The target is a barstar family protein from Quatrionicoccus australiensis.

Target sequence: MPQHAPKKSLASGLFHFLPVDRPGIEKIARQHGSRLLAVDLGHAGSRELVLHTLGQALAFPDWYGANFDALHDCLADEEWRGKCGSIVLISGLTTLRKTDPDAYTTLLEVLSSAAHIADAKHPLWLLLDAPAPGASPLPVA

Its binding site is an acidic surface of helices and an adjoining loop, and the binder is a 115-residue nanobody.

Starting binder sequence: EVQLVESGGGLVQAGESLRLSCAASGSISGFFATGWYRQPPGKQREGVAAIYRNGETSYAESVKGRFAISKANAKNTVYLQMNSLRPEDTAVYYCKVRNRYSLYWGQGTQVTVSS

Numbering is sequential along each chain, without an antibody scheme. The target's loop presents Asp62, Trp63, Gly65 and Asn67, while its helices present Asp69, Ala70, His72, Asp73, Ala76 and Ile117. All structures and binding changes here are computed predictions, not measurements. Each mutant is built from and compared with the reference, the best design so far, which is initially the starting binder.

## Mutant 1

With alanine 33 to valine and asparagine 99 to arginine, the binder is predicted to bind far less strongly. In the reference, Ala33 in CDR1 only grazes target Asp73, and Asn99 in CDR3 grazes target His72 and Ile117. The mutant cannot be placed reliably on the target, and such faint contacts do not explain why.

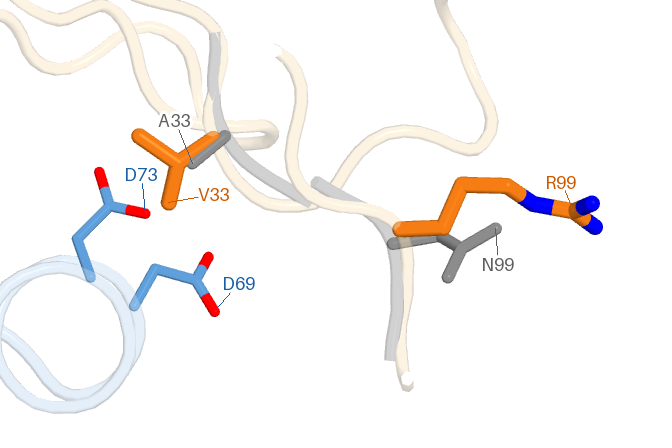
Alanine 33 to valine and asparagine 99 to arginine, overlaid on the reference pose, with old side chains gray, new ones orange, and target Asp69 and Asp73 blue. In every panel, a dashed line is a polar contact in that particular model; the description keeps to bonds found in a majority of the models.

## Mutant 2

Mutating phenylalanine 32 to tyrosine and arginine 53 to histidine greatly weakens predicted binding. Phe32 in CDR1 brushes target Asp69, with which Arg53 in CDR2 forms a salt bridge. Histidine is shorter and mostly uncharged, so losing that bridge is a plausible cause, although the new tyrosine may contribute.

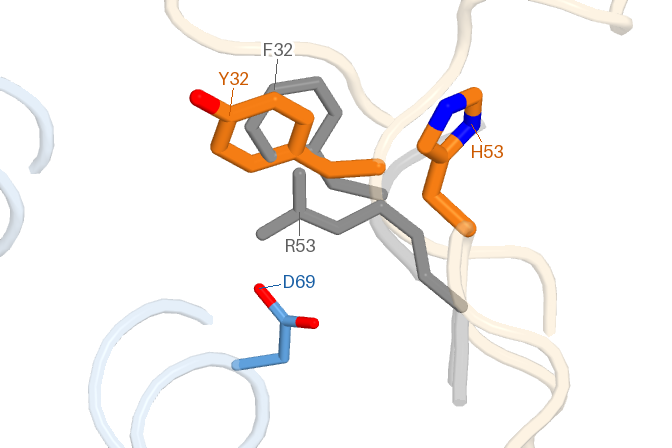
Phenylalanine 32 to tyrosine and arginine 53 to histidine, beside target Asp69.

## Mutant 3

On this prediction, tyrosine 52 to glycine with tyrosine 59 to arginine would make binding much weaker. Both lie in CDR2, where Tyr52 rests against target Asp69 and Ala70 and Tyr59 skims target Asp62 and Trp63. No dependable complex emerges. Glycine removes the side chain entirely, probably leaving a gap and a looser loop.

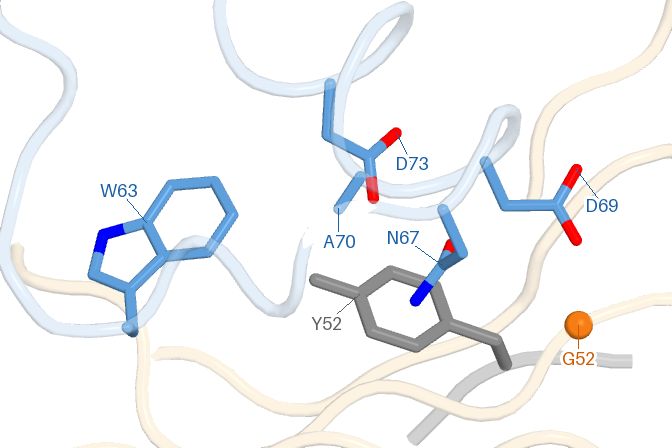
Tyrosine 52 to glycine, with target Trp63, Asn67, Asp69, Ala70 and Asp73.

## Mutant 4

The mutant carrying tyrosine 52 to histidine and leucine 103 to serine is modelled as binding far less tightly than the reference. Histidine offers target Asp69 and Ala70 a smaller ring, while serine lacks the hydrophobic surface that Leu103 in CDR3 sets against target Ile117. Either could matter, as the mutant's placement is uncertain.

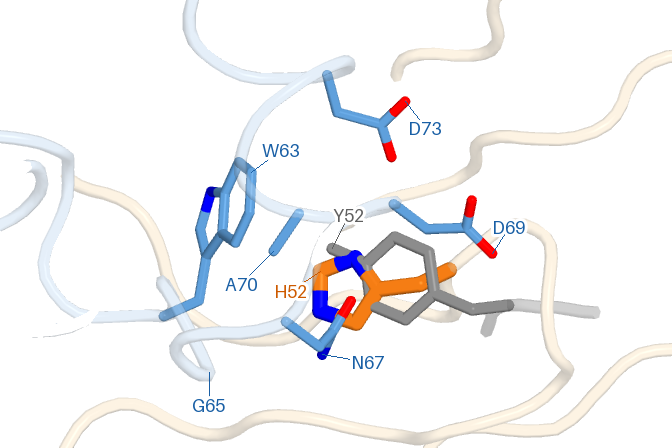
Tyrosine 52 to histidine, near target Trp63, Asn67, Asp69 and Ala70.

## Mutant 5

Bearing arginine 100 to leucine and serine 102 to alanine, the binder is expected to bind less strongly. Both CDR3 positions are peripheral. Leu100 keeps faint contact with target Ser113 and Ile117 but no longer reaches His72 or Glu109, and Ala102 grazes Ile117 as serine does.

Elsewhere, binder Arg98 gains packing against target Asp73 but loses it against Ile117, while binder Gln44 and Tyr101 lose their packing with target Glu79 and His116, respectively. These shifts, or the removal of a positive charge near Glu109, may explain the decline.

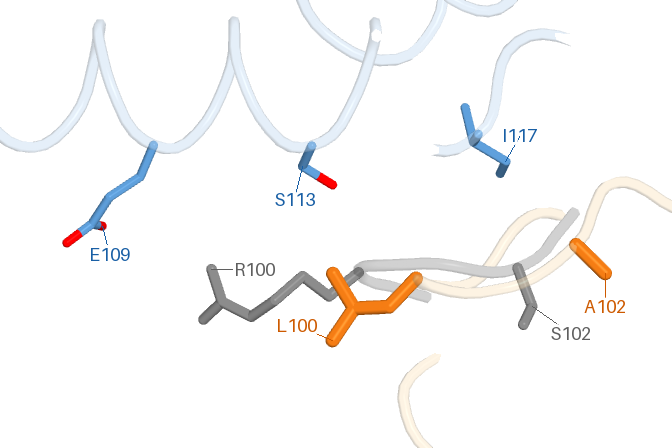
Arginine 100 to leucine and serine 102 to alanine, with target Glu109, Ser113 and Ile117.

## Mutant 6

Changing arginine 98 to tyrosine and tyrosine 101 to arginine sharply weakens computed binding. In the reference, Arg98 in CDR3 forms a salt bridge with target Asp73, hydrogen bonds to His72 and the Asp69 backbone, and lies against His72 and Ile117. Binder Tyr101 leans on target His116. The mutant has no clear binding mode, suggesting that an arginine further along the loop cannot make up for these contacts.

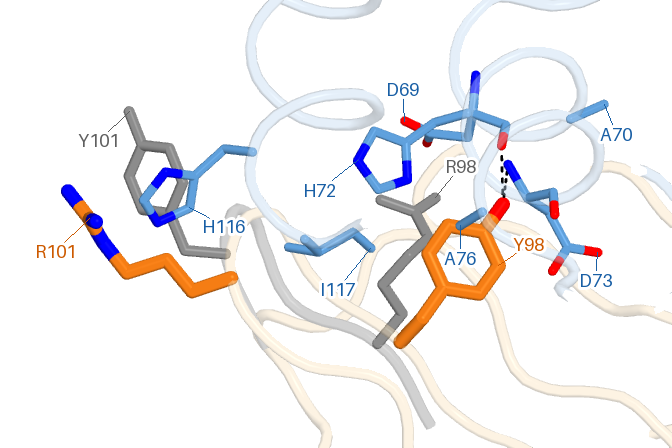
Arginine 98 to tyrosine and tyrosine 101 to arginine, near target Asp69, His72, Asp73, His116 and Ile117.

## Mutant 7

Tyrosine 59 to isoleucine with leucine 103 to isoleucine would, by prediction, make binding much weaker. Binder Tyr59 hardly meets the target loop, and Leu103 sits against target Ile117. Isoleucine branches close to the backbone and might disturb the local conformation, but with no trustworthy complex, the size of the loss remains unexplained.

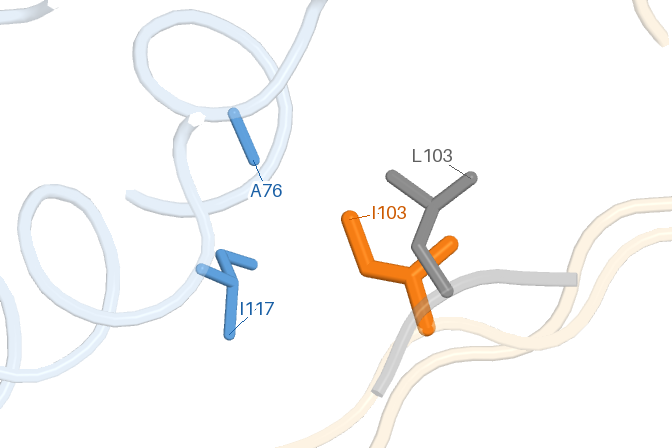
Leucine 103 to isoleucine, beside target Ala76 and Ile117.

## Mutant 8

The mutant with arginine 98 to glutamine and serine 102 to valine has far lower predicted affinity than the reference. Glutamine can hydrogen bond but cannot replace the charge that Arg98 offers target Asp73. Binder Ser102 only skims target Ile117, making position 98 the likelier cause, though the mutant's contacts cannot be resolved.

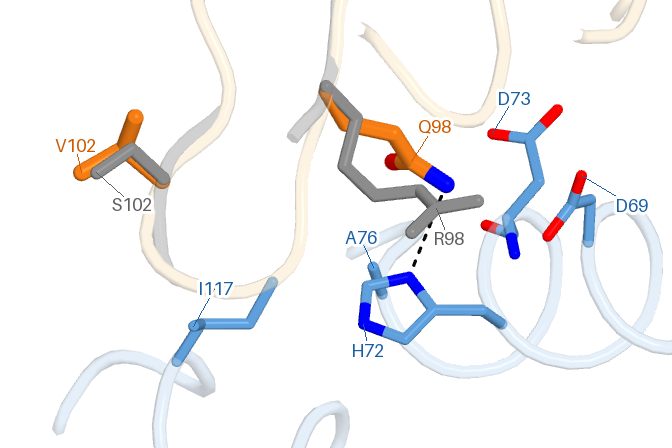
Arginine 98 to glutamine and serine 102 to valine, near target Asp69, His72, Asp73 and Ile117.

## Mutant 9

With arginine 98 to tyrosine and leucine 103 to glutamate, the binder is predicted to bind far less strongly. It finds no convincing position. Tyrosine cannot form the salt bridge to target Asp73, and glutamate replaces a hydrophobic partner of target Ile117. Both make the binder more negative, which probably suits this acidic site poorly.

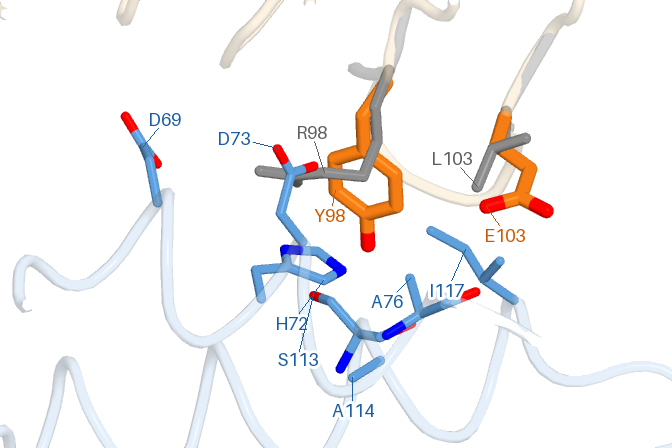
Arginine 98 to tyrosine and leucine 103 to glutamate, overlaid on the reference pose near target His72, Asp73, Ala76 and Ile117.

## Mutant 10

Mutating asparagine 54 to aspartate and leucine 103 to alanine strengthens predicted binding. Position 54 in CDR2 makes no lasting target contact before or after, and Ala103 gives up the contact with target Ile117. The gain appears elsewhere, as binder Phe32 settles against target Asp69, His72 and Asp73. Meanwhile, binder Gln44 loses its packing with target Glu79, Arg45 its salt bridge to target Glu78, and Arg98 its hydrogen bond to the target's Asp69 backbone.

The binder may be reseating toward CDR1, though neither mutation can be credited alone. Both carry forward in the new reference.

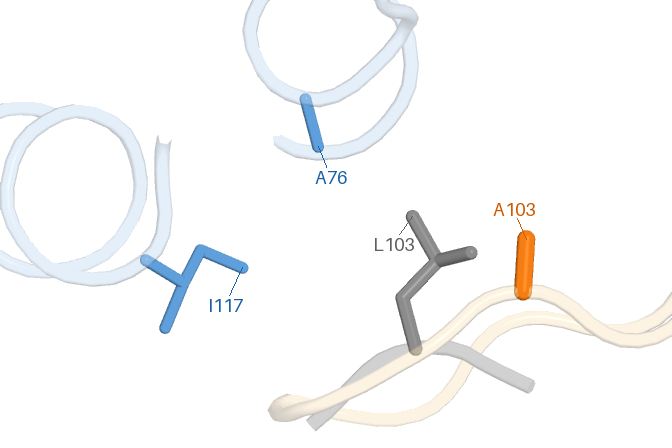
Leucine 103 to alanine, beside target Ala76 and Ile117.

## Mutant 11

On this prediction, tyrosine 52 to asparagine with arginine 98 to glutamate would make binding much weaker. In the reference, Tyr52 covers target Asn67, Asp69 and Ala70, while Arg98 lies against target Ala76 and pairs with Asp73. No reliable complex results. Asparagine offers less packing surface, and glutamate probably repels Asp73.

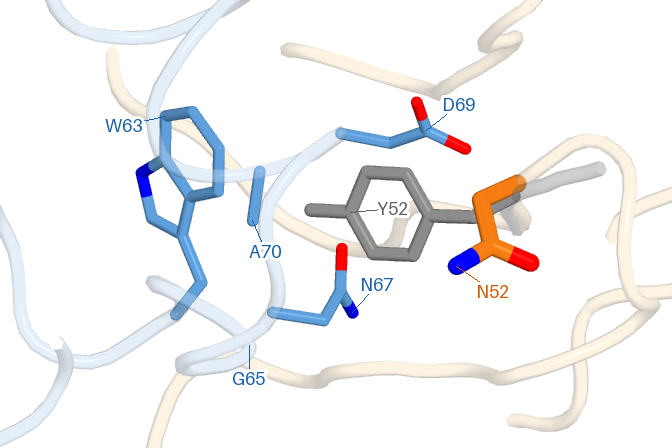
Tyrosine 52 to asparagine, overlaid on the reference pose near target Asn67, Asp69 and Ala70.

## Mutant 12

The mutant carrying arginine 53 to threonine and glutamate 56 to valine is computed to bind far less tightly than the reference. Its placement is unresolved, but neither new CDR2 side chain can do the old job. Threonine cannot form a salt bridge with target Asp69, and valine cannot supply the hydrogen bond from Glu56 to target Asn67.

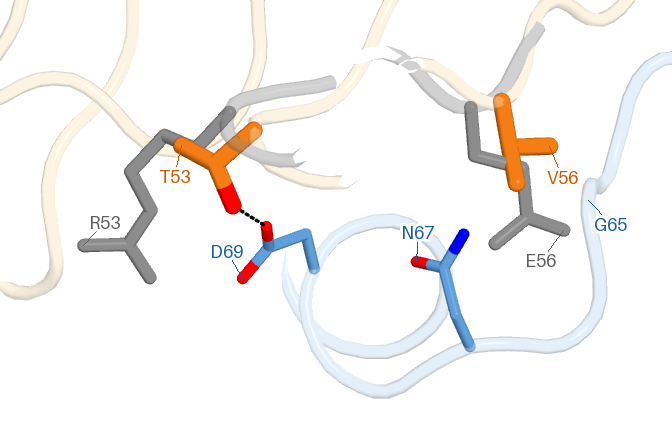
Arginine 53 to threonine and glutamate 56 to valine, with target Gly65, Asn67 and Asp69.

## Mutant 13

Bearing serine 58 to leucine and arginine 98 to leucine, the binder is expected to bind far less strongly. Ser58 in CDR2 hydrogen bonds to the backbone of target Trp63, and Arg98 pairs with target Asp73. Leucine has neither a hydroxyl nor a charge, which may be why no well-defined complex emerges.

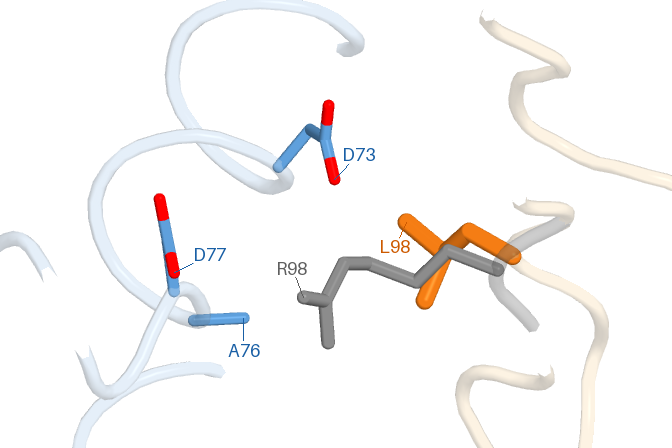
Arginine 98 to leucine, overlaid on the reference pose with target Asp73, Ala76 and Asp77.

## Mutant 14

Changing phenylalanine 31 to alanine and alanine 33 to valine strengthens modelled binding. Position 31 in CDR1 has no persistent target contact in either form. Ala33 by now rests against target Asp73, and the larger valine reaches Asp69 as well. Binder Tyr52 gains packing against target Gly65 and a hydrogen bond to its backbone, while binder Phe32 loses its packing with Asp73 and Glu56 its hydrogen bond to target Asn67.

Valine plausibly fills a small space against the helix. Yet it also appears in mutant 1, so its effect may depend on the background, or the accompanying mutations may decide both outcomes. This mutant becomes the reference, keeping both mutations.

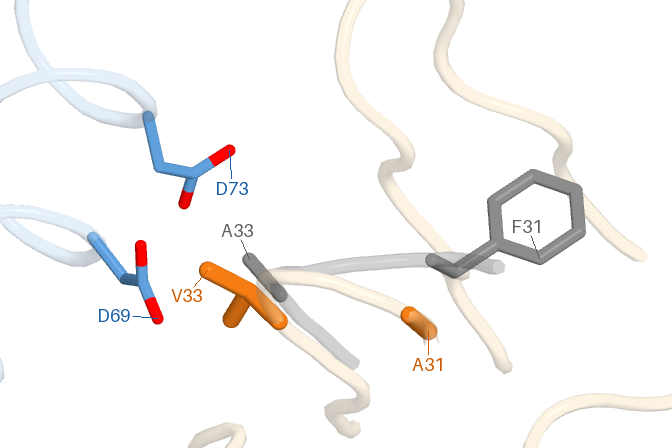
Phenylalanine 31 to alanine and alanine 33 to valine, with target Asp69 and Asp73.

## Mutant 15

Valine 33 to arginine with arginine 53 to asparagine would, by prediction, make binding much weaker. The mutant cannot be positioned with confidence. Although Val33 faces the acidic target residues Asp69 and Asp73, arginine may be too bulky there, and asparagine at 53 forfeits the salt bridge to Asp69.

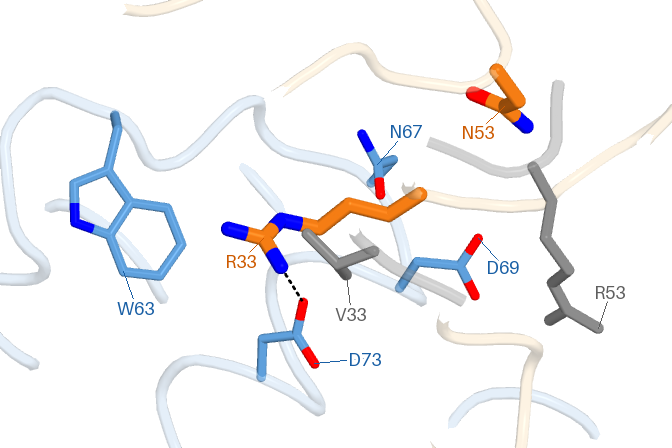
Valine 33 to arginine and arginine 53 to asparagine, with target Trp63, Asn67, Asp69 and Asp73.

## Mutant 16

The mutant with tyrosine 52 to histidine and serine 58 to lysine has far lower predicted affinity than the reference, and no settled orientation. Tyr52 now lies against target Gly65, Asn67 and Ala70, and histidine is probably too short to keep its hydrogen bond to Gly65. Lysine may crowd the spot where Ser58 bonds to the target's Trp63 backbone.

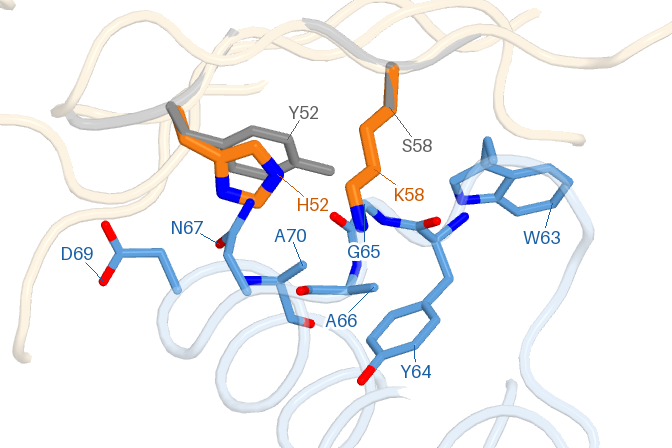
Tyrosine 52 to histidine and serine 58 to lysine, overlaid on the reference pose near target Trp63, Gly65, Asn67 and Ala70.

## Mutant 17

With tyrosine 52 to serine and arginine 98 to lysine, the binder is predicted to bind far less strongly. Its contacts are uncertain. Serine keeps a hydroxyl but lacks the ring that carries it to target Gly65. Lysine keeps a charge for target Asp73 but lacks arginine's flat guanidinium group. Whether lysine alone would be tolerated remains open.

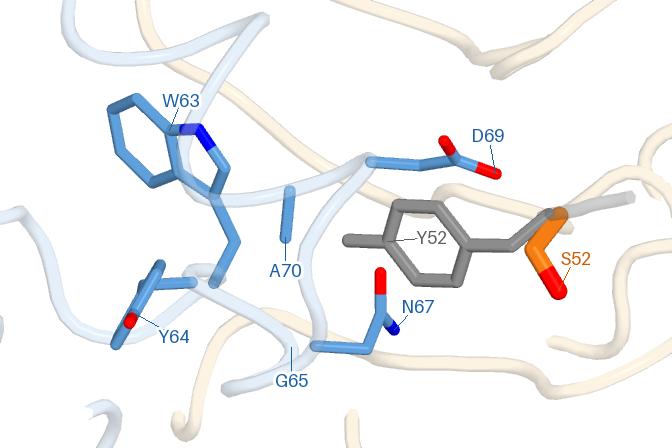
Tyrosine 52 to serine, overlaid on the reference pose near target Gly65, Asn67 and Ala70.

## Mutant 18

Mutating phenylalanine 32 to isoleucine and tyrosine 59 to isoleucine greatly weakens computed binding, leaving no dependable complex. Isoleucine may not reproduce the flat surface that Phe32 lays against target Asp69 and His72. Binder Tyr59 only brushes target Asp62 and Trp63, but every mutant replacing it fares badly, so it may have a structural role.

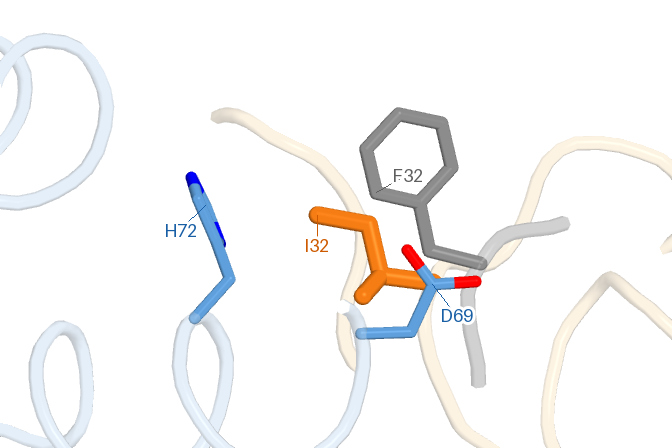
Phenylalanine 32 to isoleucine, beside target Asp69 and His72.

## What the target wants

The best design is mutant 14, which combines phenylalanine 31 to alanine, alanine 33 to valine, asparagine 54 to aspartate and leucine 103 to alanine. It is predicted to bind far better than the starting binder, with moderate confidence in the interface.

Final binder sequence: EVQLVESGGGLVQAGESLRLSCAASGSISGAFVTGWYRQPPGKQREGVAAIYRDGETSYAESVKGRFAISKANAKNTVYLQMNSLRPEDTAVYYCKVRNRYSAYWGQGTQVTVSS

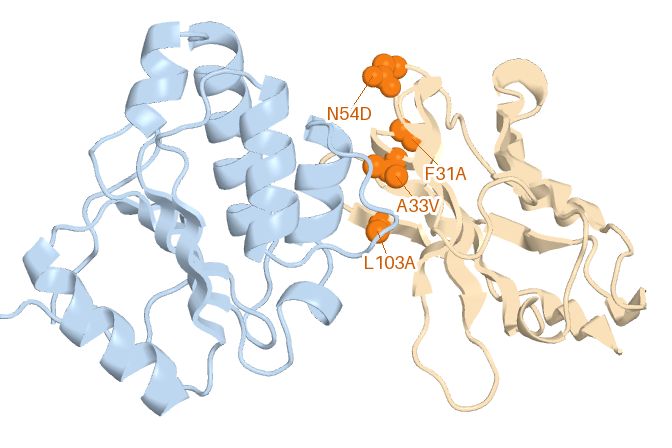
The final complex, with the target pale blue, the binder pale orange, and side chains that differ from the start as orange spheres.

The predictions favor positive side chains facing the acidic helix: binder Arg53 for target Asp69, and binder Lys96 and Arg98 for target Asp73. Beside these, they favor an aromatic ring at binder position 32 and a compact hydrophobic side chain at 33. Along the target loop, they favor binder Tyr52, Ser58 and Glu61 hydrogen bonding to target Gly65, Trp63 and Asp62, respectively, with the binder's framework residues Tyr37 and Glu46 against Trp63.

They disfavor mutants that remove the arginines at 53 or 98, shrink Tyr52, enlarge Ser58 or replace Tyr59, whereas alanine is accommodated at 31 and 103. Because all mutations come in pairs, these individual preferences remain inferences.